Side-chain swaps in an antibody against a DUF4440 domain protein

The starting design is an antibody Fv modelled against a DUF4440 domain-containing protein from Caenorhabditis elegans. Every structure and binding outcome here is computed, and none is measured. Numbering runs sequentially along each chain.

Target: MLVLRLFNTQKARLSQLPKASNEIVKDFISKLANAAGSRDKLSDCFTHDFQFFGCGYTVNKAPFVEKHLATPNPEPLIPKCSSFNGNDSKISFTASHQDGPRENIVDLVISREEKDSPWRLQSGKITNCP

Starting design: VH: EVQLQESGPSLVKPSQTLSLTCSVTGDSVTRKAQSWIRKFPGNKLEYMGYISKRGRTGYHPSLKSRISITRDTSKNQYYLQLNSVTTEDTATYYCARSDLVYWGQGTSVTVSS VL: DIVLTQSPATLSVTPGDSVSLSCRASQSILGKLHWYQQKSHESPRLLIKYASQSFSGIPSRFSGSGSGTDFTLSINSVETEDFGMYFCQQEDDRTVTFGGGTKLEIK

Predicted structure:
């Protein structure tokens, strides 16, 4: 009994080791790509207060989601680097995105409300504006 | 400092292939995407396509079956090839950096028998 | 494809007049609209980027406004050097398209 209790406690701790931020980002990018063509799945990938900061413009969640739905065969986000923002509820990452002839470098933030909540995109900003 | 210059024939017969060269100075053709644009009689502009800094291409849908954009990084040049031309391809052809800030002076091409 | 419709097609004015040129997009382009001037026998010249940002070296009499689908280029007190073609251009649909142009000519 005692040995089984200690073993189960240790096994539970080991099975709960947090994923690295780059693994979480990779999984999120895949979830976002798989949501293409479904308004409900795509909308669920974003926080309610999502904003995207482009070159000379800002767009909120609803118009951003509609633009994504209207874009056939989207180019993938190619992640570069990522890190947690001081705790395990937010991750900042940089990615590249080919938008026709233009390569955008984008800083992105994903967040979750609690440990087992899904990750959602909270913000994006183009950093290589001309 | 960045300069683009188009070169090629000014007259091409129908059904032939139009071939143009863009020579770039002051920057590398691999630093940014490069584009071809044309202006028809009547002052209508058409973006024909681009070659990205990694060598990927994207073309206007109406031209996709007969256009090719290529480059030679050792010569710092990129090229337009437009197959099976008709008189409707008569235009001034421009090469430009894909942010459309730097343009060549343009070259007039007439398609006529 | 996103269609840009410019109006009017031709605008006849006297030097010193102030004018507005319209560009309308067939769907929202999120402010990704640029304005060009092209004079006879010249290459296009960037005037305004991202709807309202003046490009370097452009006279202050040129200004841009609008967002979404409706965009305007304003020229305050037209000068004789301003006559020529004006084009809007968008880059929001992974393609690049141009408006049909507005010819600004002397009355």
């Amino acid at each position: 009994m005692l040995v089984l209790r200690l073993f189960n406690t240790q096994k539970a701790r080991l099975s709960q080791l947090p994923k690295a931020s780059n693994e979480i980002v990779k999984d999120f990018i895949s979830k976002l790509a798989n949501a293409a063509g479904s308004r409900d799945k795509l909308s669920d990938c974003f926080t309610h207060d999502f904003q995207f900061f482009g070159c000379g413009y800002t767009v909120n969640k609803a118009p951003f989601v509609e633009k994504h739905l209207a874009t056939p065969n989207p180019e993938p986000l190619i992640p570069k680097c990522s890190s947690f923002n001081g705790n395990d509820s937010k991750i900042s990452f940089t990615a590249s995105h080919q938008d026709g002839p233009r390569e955008n470098i984008v800083d992105l933030v994903i967040s979750r409300e609690e440990k087992d909540s899904p990750w959602r995109l909270q913000s994006g900003k183009i950093t290589n504006c001309p | 400092e960045v300069q683009l210059q188009e070169s090629g024939p000014s007259l091409v017969k129908p059904s032939q292939t139009l071939s143009l060269t863009c020579s770039v100075t002051g920057d590398s053709v691999t630093r940014k995407a490069q584009s071809w644009i044309r202006k028809f009689p009547g002052n209508k502009l058409e973006y024909m396509g681009y070659i990205s800094k990694r060598g990927r291409t994207g073309y206007h849908p109406s031209l996709k079956s007969r256009i090719s954009i290529t480059r030679d990084t050792s010569k710092n040049q990129y090229y337009l090839q437009l197959n099976s031309v008709t008189t409707e391809d008569t235009a001034t052809y421009y090469c430009a950096r894909s942010d459309l800030v730097y343009w060549g002076q343009g070259t007039s091409v007439t398609v006529s028998s | 494809d996103i269609v840009l419709t410019q109006s009017p097609a031709t605008l006849s004015v006297t030097p010193g007049d102030s004018v507005s040129l319209s560009c309308r997009a067939s769907q929202s382009i999120l402010g990704k609209l640029h304005w060009y001037q092209q004079k006879s026998h010249e290459s296009p010249r960037l005037l305004i980027k991202y709807a309202s940002q003046s490009f370097s070296g452009i006279p202050s009499r040129f200004s841009g406004s609008g967002s979404g689908t409706d965009f305007t280029l304003s020229i305050n007190s037209v000068e004789t050097e301003d006559f020529g073609m004006y084009f809007c251009q968008q880059e929001d649909d992974r393609t690049v398209t141009f408006g049909g142009g507005t010819k600004l000519e002397i009355k």

The Fv sits mostly on target loops. Heavy-chain A33, Y50 and S98 gather around target P101, and heavy-chain K53 pairs with target E103. Light-chain L30 and K32 lie against target Y57, while light-chain Y50 rests on target C55 and P130 and hydrogen-bonds to target R102. Light-chain E91 and D92 form salt bridges with target R102 and K67 respectively, and light-chain R94 hydrogen-bonds to the backbone of target P72 and N73. Each mutant is compared with the parent, meaning the best design so far.

Problem. Does light-chain Q27Y help or hurt?

Solution. It is predicted to hurt. In CDR-L1, the glutamine only grazes target K67, and the tyrosine merely brushes target K67, A70 and P72. Meanwhile heavy-chain A33 loses target P101, and light-chain R94 loses target T71. The ring seems to gain too little to pay for these shifts, and the parent stays.

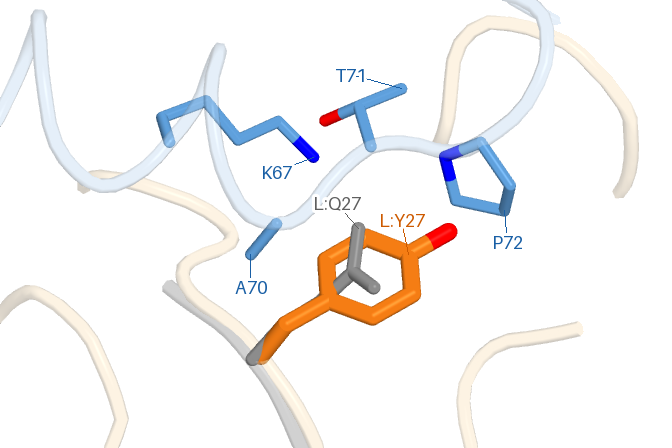
Light-chain Q27Y near target K67, A70 and P72, with the old binder laid onto the new pose, the old side chain gray, the new one orange and target residues blue. Only one of the repeated predictions is pictured each time, with dashes for its possible hydrogen bonds; the discussion ignores those that don't recur across predictions.

Problem. What consequence does light-chain L30M + R94M have for binding?

Solution. Predicted binding becomes weaker. M30 keeps target V59 but trades Y57 for K67. In CDR-L3, M94 barely reaches target G100, giving up arginine's packing against target T71 and D99 and its hydrogen bonds to the P72 and N73 backbone. Methionine has no side-chain donor for those carbonyls, a plausible cost, though either swap could be responsible.

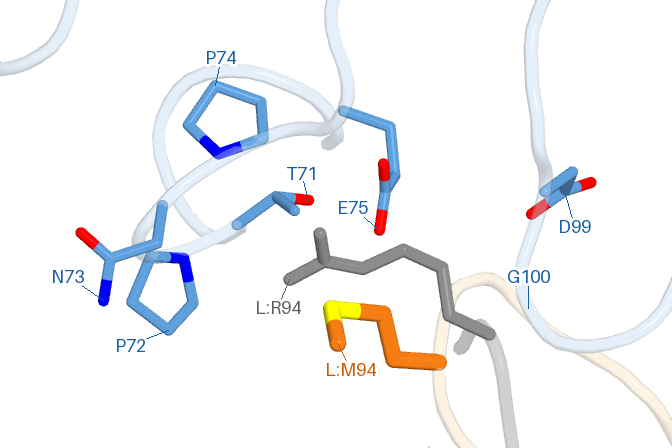
Light-chain R94M beside target T71, P72, N73, D99 and G100.

Problem. In which direction does light-chain L30I + Y50T push binding?

Solution. Downward, in the prediction. The mutant cannot be placed reliably on the target, so there are no new contacts to read. Isoleucine changes the shape facing target Y57 and V59, and threonine in CDR-L2 is probably too short to span target C55, P130 and R102 as tyrosine does.

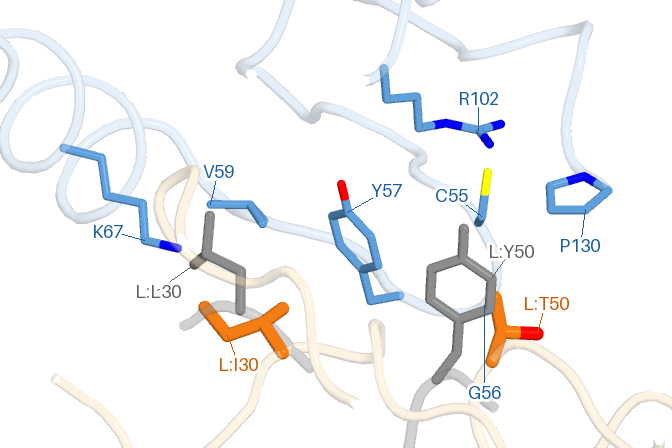
Light-chain L30I + Y50T with target C55, Y57, V59, R102 and P130.

Problem. Does heavy-chain A33Y + light-chain R94L help or hurt?

Solution. The model says it hurts, and it gives no trustworthy pose. Tyrosine may crowd the spot in CDR-H1 where alanine meets target P101, and leucine cannot supply arginine's hydrogen bonds to the target backbone. Neither explanation is tested separately.

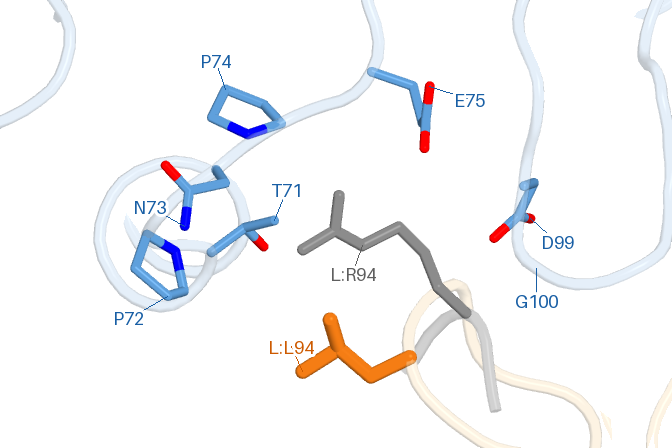
Light-chain R94L with target T71, P72, N73 and D99.

Problem. What does light-chain L30Y + G31A do to binding?

Solution. Binding is predicted to strengthen, and this mutant becomes the parent. Y30 covers target Y57 and V59 as leucine does, while A31 adds packing against Y57 where glycine has no lasting contact. A broad ring and an extra methyl group plausibly fit this aromatic and aliphatic patch better, though their shares are unknown.

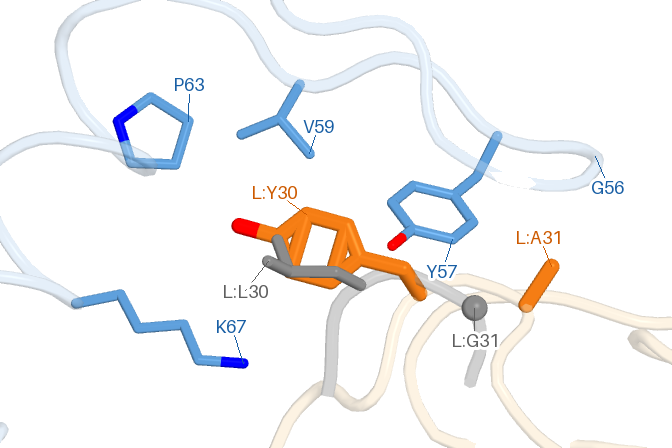
Light-chain L30Y + G31A beside target Y57 and V59.

Problem. Which way does heavy-chain S52N + light-chain T95I push binding?

Solution. Upward, as modelled, and both swaps carry forward. In CDR-H2, serine only skims target Q98, whereas asparagine's longer amide hydrogen-bonds to target E75. Its neighbours engage too: heavy-chain K53 meets target Q98, R54 forms a salt bridge with target E75, and R56 lies against E75. Light-chain position 95 has no stable target contact before or after. The contacts point to asparagine organizing the loop, but an indirect contribution from I95 remains possible.

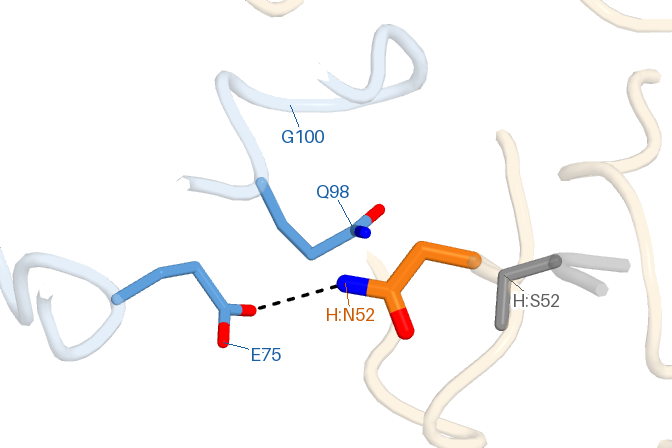
Heavy-chain S52N with target E75, Q98 and G100.

Problem. Does heavy-chain S98M + light-chain Y50R help or hurt?

Solution. It is expected to hurt. In CDR-H3, methionine loses serine's contact with target P101. Light-chain R50 still rests on target C55 and P130, but trades the hydrogen bond to target R102 for one to the P130 backbone. A positive charge near R102 may also be unwelcome.

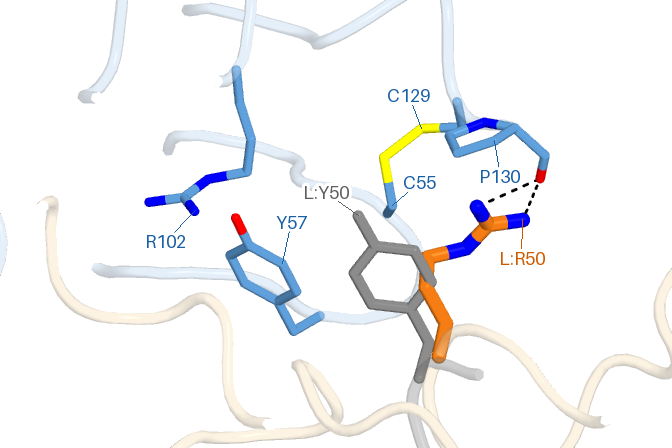
Light-chain Y50R with target C55, R102 and P130.

Problem. What consequence does light-chain Y50W have for binding?

Solution. Computed binding becomes weaker. Tryptophan keeps target C55 and reaches Y57, but loses P130 and the hydrogen bond to R102. New packing between light-chain E91 and target R102 does not compensate. This lone swap suggests that the site prefers tyrosine's shape and hydroxyl to a larger ring.

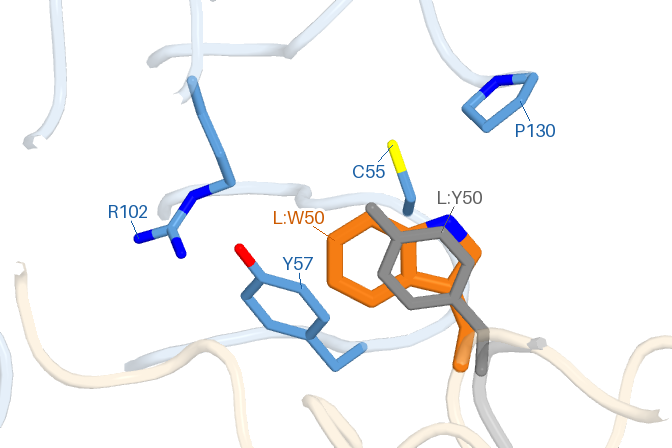
Light-chain Y50W with target C55, Y57, R102 and P130.

Problem. In which direction does light-chain V96L push binding?

Solution. Upward, by prediction, and L96 joins the parent. This CDR-L3 valine makes no consistent target contact, but leucine, longer by a carbon, reaches target P101. Heavy-chain N52 also settles against target Q98. The gain belongs to this swap, probably because it fills space beside the nonpolar proline ring.

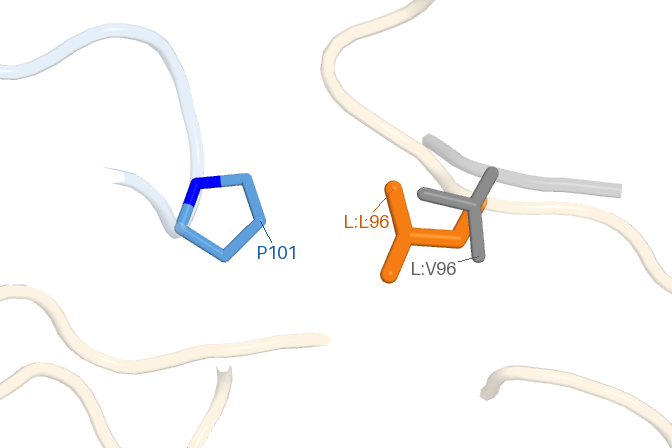
Light-chain V96L beside target P101.

Problem. Does heavy-chain N52F + light-chain Y30L help or hurt?

Solution. In the model, it hurts. F52 lies against target Q98, P101 and E103 but cannot hydrogen-bond to E75. Heavy-chain R54 loses target E75 and Q98, and heavy-chain R56 loses its packing against E75. Light-chain L30 keeps target Y57 but lets go of V59. The added nonpolar contact seems a poor exchange for the polar network, although the light-chain reversion may share the cost.

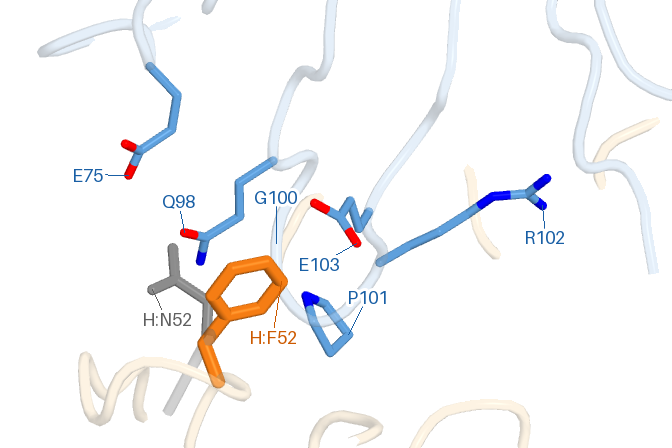
Heavy-chain N52F with target E75, Q98, P101 and E103.

Problem. What does heavy-chain R56K + light-chain R94K do to binding?

Solution. Binding is predicted to weaken. Heavy-chain K56 keeps a salt bridge with target E75 but loses arginine's packing there. Light-chain K94 still meets target G100 but drops the hydrogen bonds to the P72 and N73 backbone. Light-chain Y50 gains target Y57. Both charges survive, so arginine's flat, hydrogen-bonding guanidinium probably matters at one or both sites.

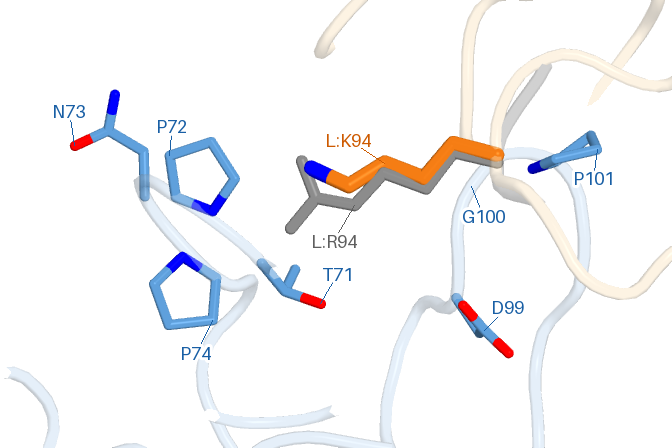
Light-chain R94K with target P72, N73 and G100.

Problem. Which way does heavy-chain Q34S + light-chain E91D push binding?

Solution. Upward, as computed, and this mutant becomes the parent. Heavy-chain position 34, in CDR-H1, has no persistent target contact in either form. In CDR-L3, the shorter D91 gives up the salt bridge with target R102 and only grazes it. Light-chain A31 and Y50 gain packing against target Y57, while heavy-chain S98 loses target P101 and light-chain K49 loses its hydrogen bond to the target P130 backbone. These contacts do not clearly explain the gain.

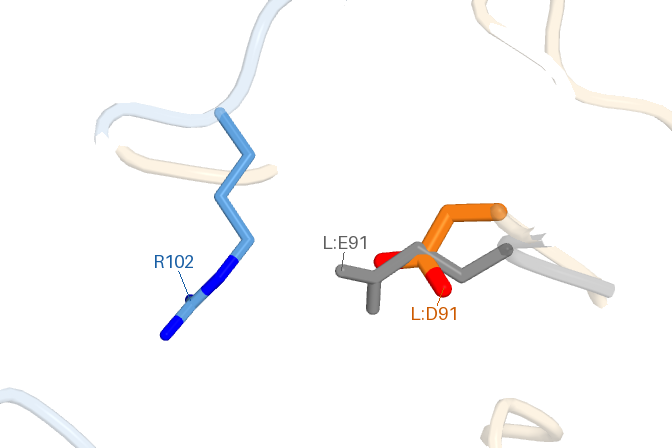
Light-chain E91D beside target R102.

Problem. Does heavy-chain S35I + D99P help or hurt?

Solution. The prediction is that it hurts. In CDR-H1, I35 presses against target P101, which serine scarcely reaches. In CDR-H3, proline removes aspartate's salt bridge with target R102. Heavy-chain S98 and light-chain K49 gain hydrogen bonds to the target backbone, but light-chain A31 and Y50 leave target Y57. Losing the acid may be costly now that light-chain position 91 no longer pairs with R102, though crowding by I35 could contribute.

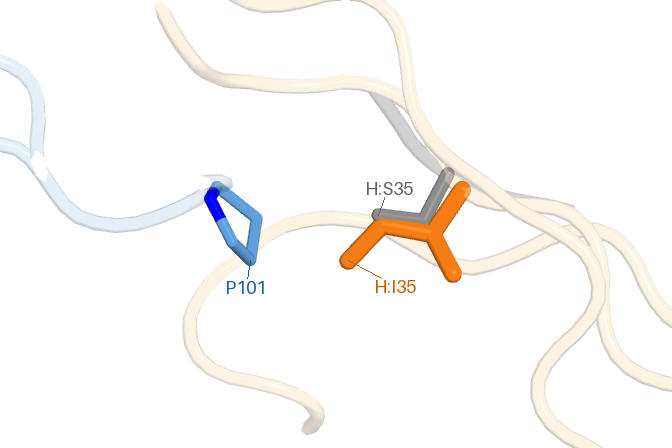
Heavy-chain S35I beside target P101.

Problem. What consequence does heavy-chain N52K have for binding?

Solution. Predicted binding becomes much weaker. Lysine keeps target Q98 but, despite its charge, does not replace the hydrogen bond to target E75. Heavy-chain K53 loses target Q98, and heavy-chain R54 loses target P76 and its salt bridge with E75. A new salt bridge between light-chain K32 and target D99 is no remedy. A long cation among K53, R54 and R56 probably disrupts a loop that the compact, neutral asparagine supports.

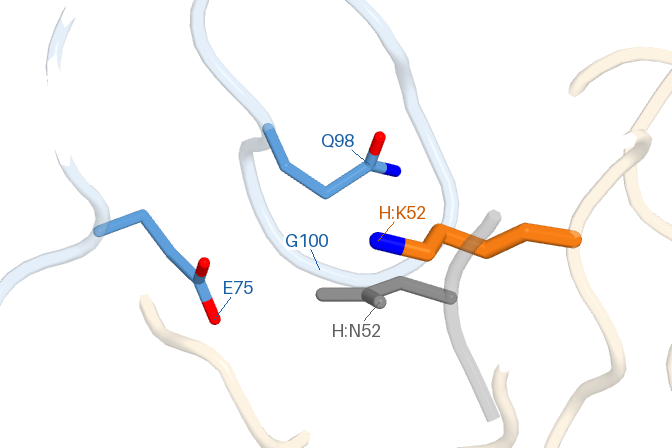
Heavy-chain N52K with target E75, Q98 and G100.

Problem. In which direction does heavy-chain S35R + light-chain D92E push binding?

Solution. Sharply downward, in the model. Heavy-chain R35 reaches target P101, and light-chain E92 retains aspartate's salt bridge and backbone hydrogen bond with target K67. Light-chain K32 gains a hydrogen bond to target Y57, while light-chain R94 loses its bond to the target N73 backbone. Such modest changes hardly explain so large a drop. A bulky, charged residue may fit poorly beside P101, but the swaps are not separated.

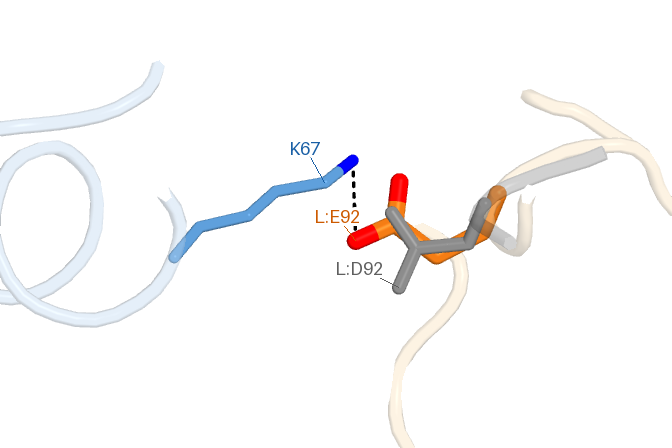
Light-chain D92E beside target K67.

The best design overall carries heavy-chain Q34S + S52N and light-chain L30Y + G31A + E91D + T95I + V96L. It is predicted to bind far better than the start, with a confidently modelled interface.

Final design: VH: EVQLQESGPSLVKPSQTLSLTCSVTGDSVTRKASSWIRKFPGNKLEYMGYINKRGRTGYHPSLKSRISITRDTSKNQYYLQLNSVTTEDTATYYCARSDLVYWGQGTSVTVSS VL: DIVLTQSPATLSVTPGDSVSLSCRASQSIYAKLHWYQQKSHESPRLLIKYASQSFSGIPSRFSGSGSGTDFTLSINSVETEDFGMYFCQQDDDRILTFGGGTKLEIK

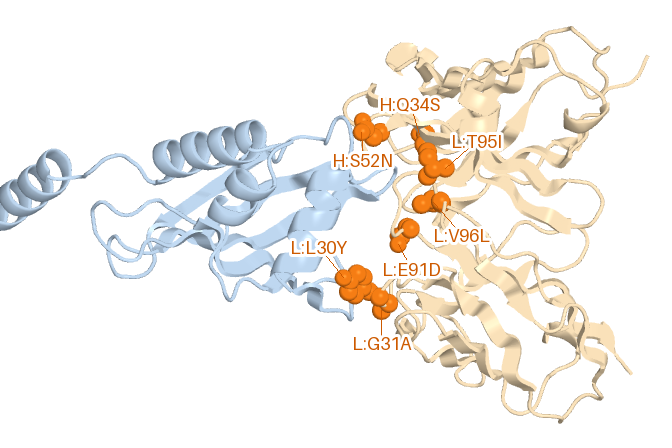
The whole final complex, with the target pale blue, the binder pale orange and side chains that differ from the start as orange spheres.

The predictions favor nonpolar cover on target Y57 and V59, from light-chain Y30 and A31, and on target P101, from light-chain L96 alongside heavy-chain A33 and Y50. Around target E75, Q98 and E103, they favor a compact amide at heavy-chain 52 with the basic K53, R54 and R56. Target R102 is served by light-chain Y50, which also covers target C55 and P130, and by an acid at heavy-chain 99. Target K67 pairs with light-chain D92, and the target backbone at P72 and N73 appears to suit arginine at light-chain 94.

The clearest things to avoid are lysine at heavy-chain 52, tryptophan at light-chain 50 and tyrosine at light-chain 27. Paired swaps also caution against enlarging heavy-chain 33, 35 or 98 and against replacing light-chain R94. Across these predictions, added contact tends to pay when it leaves the surrounding hydrogen bonds intact.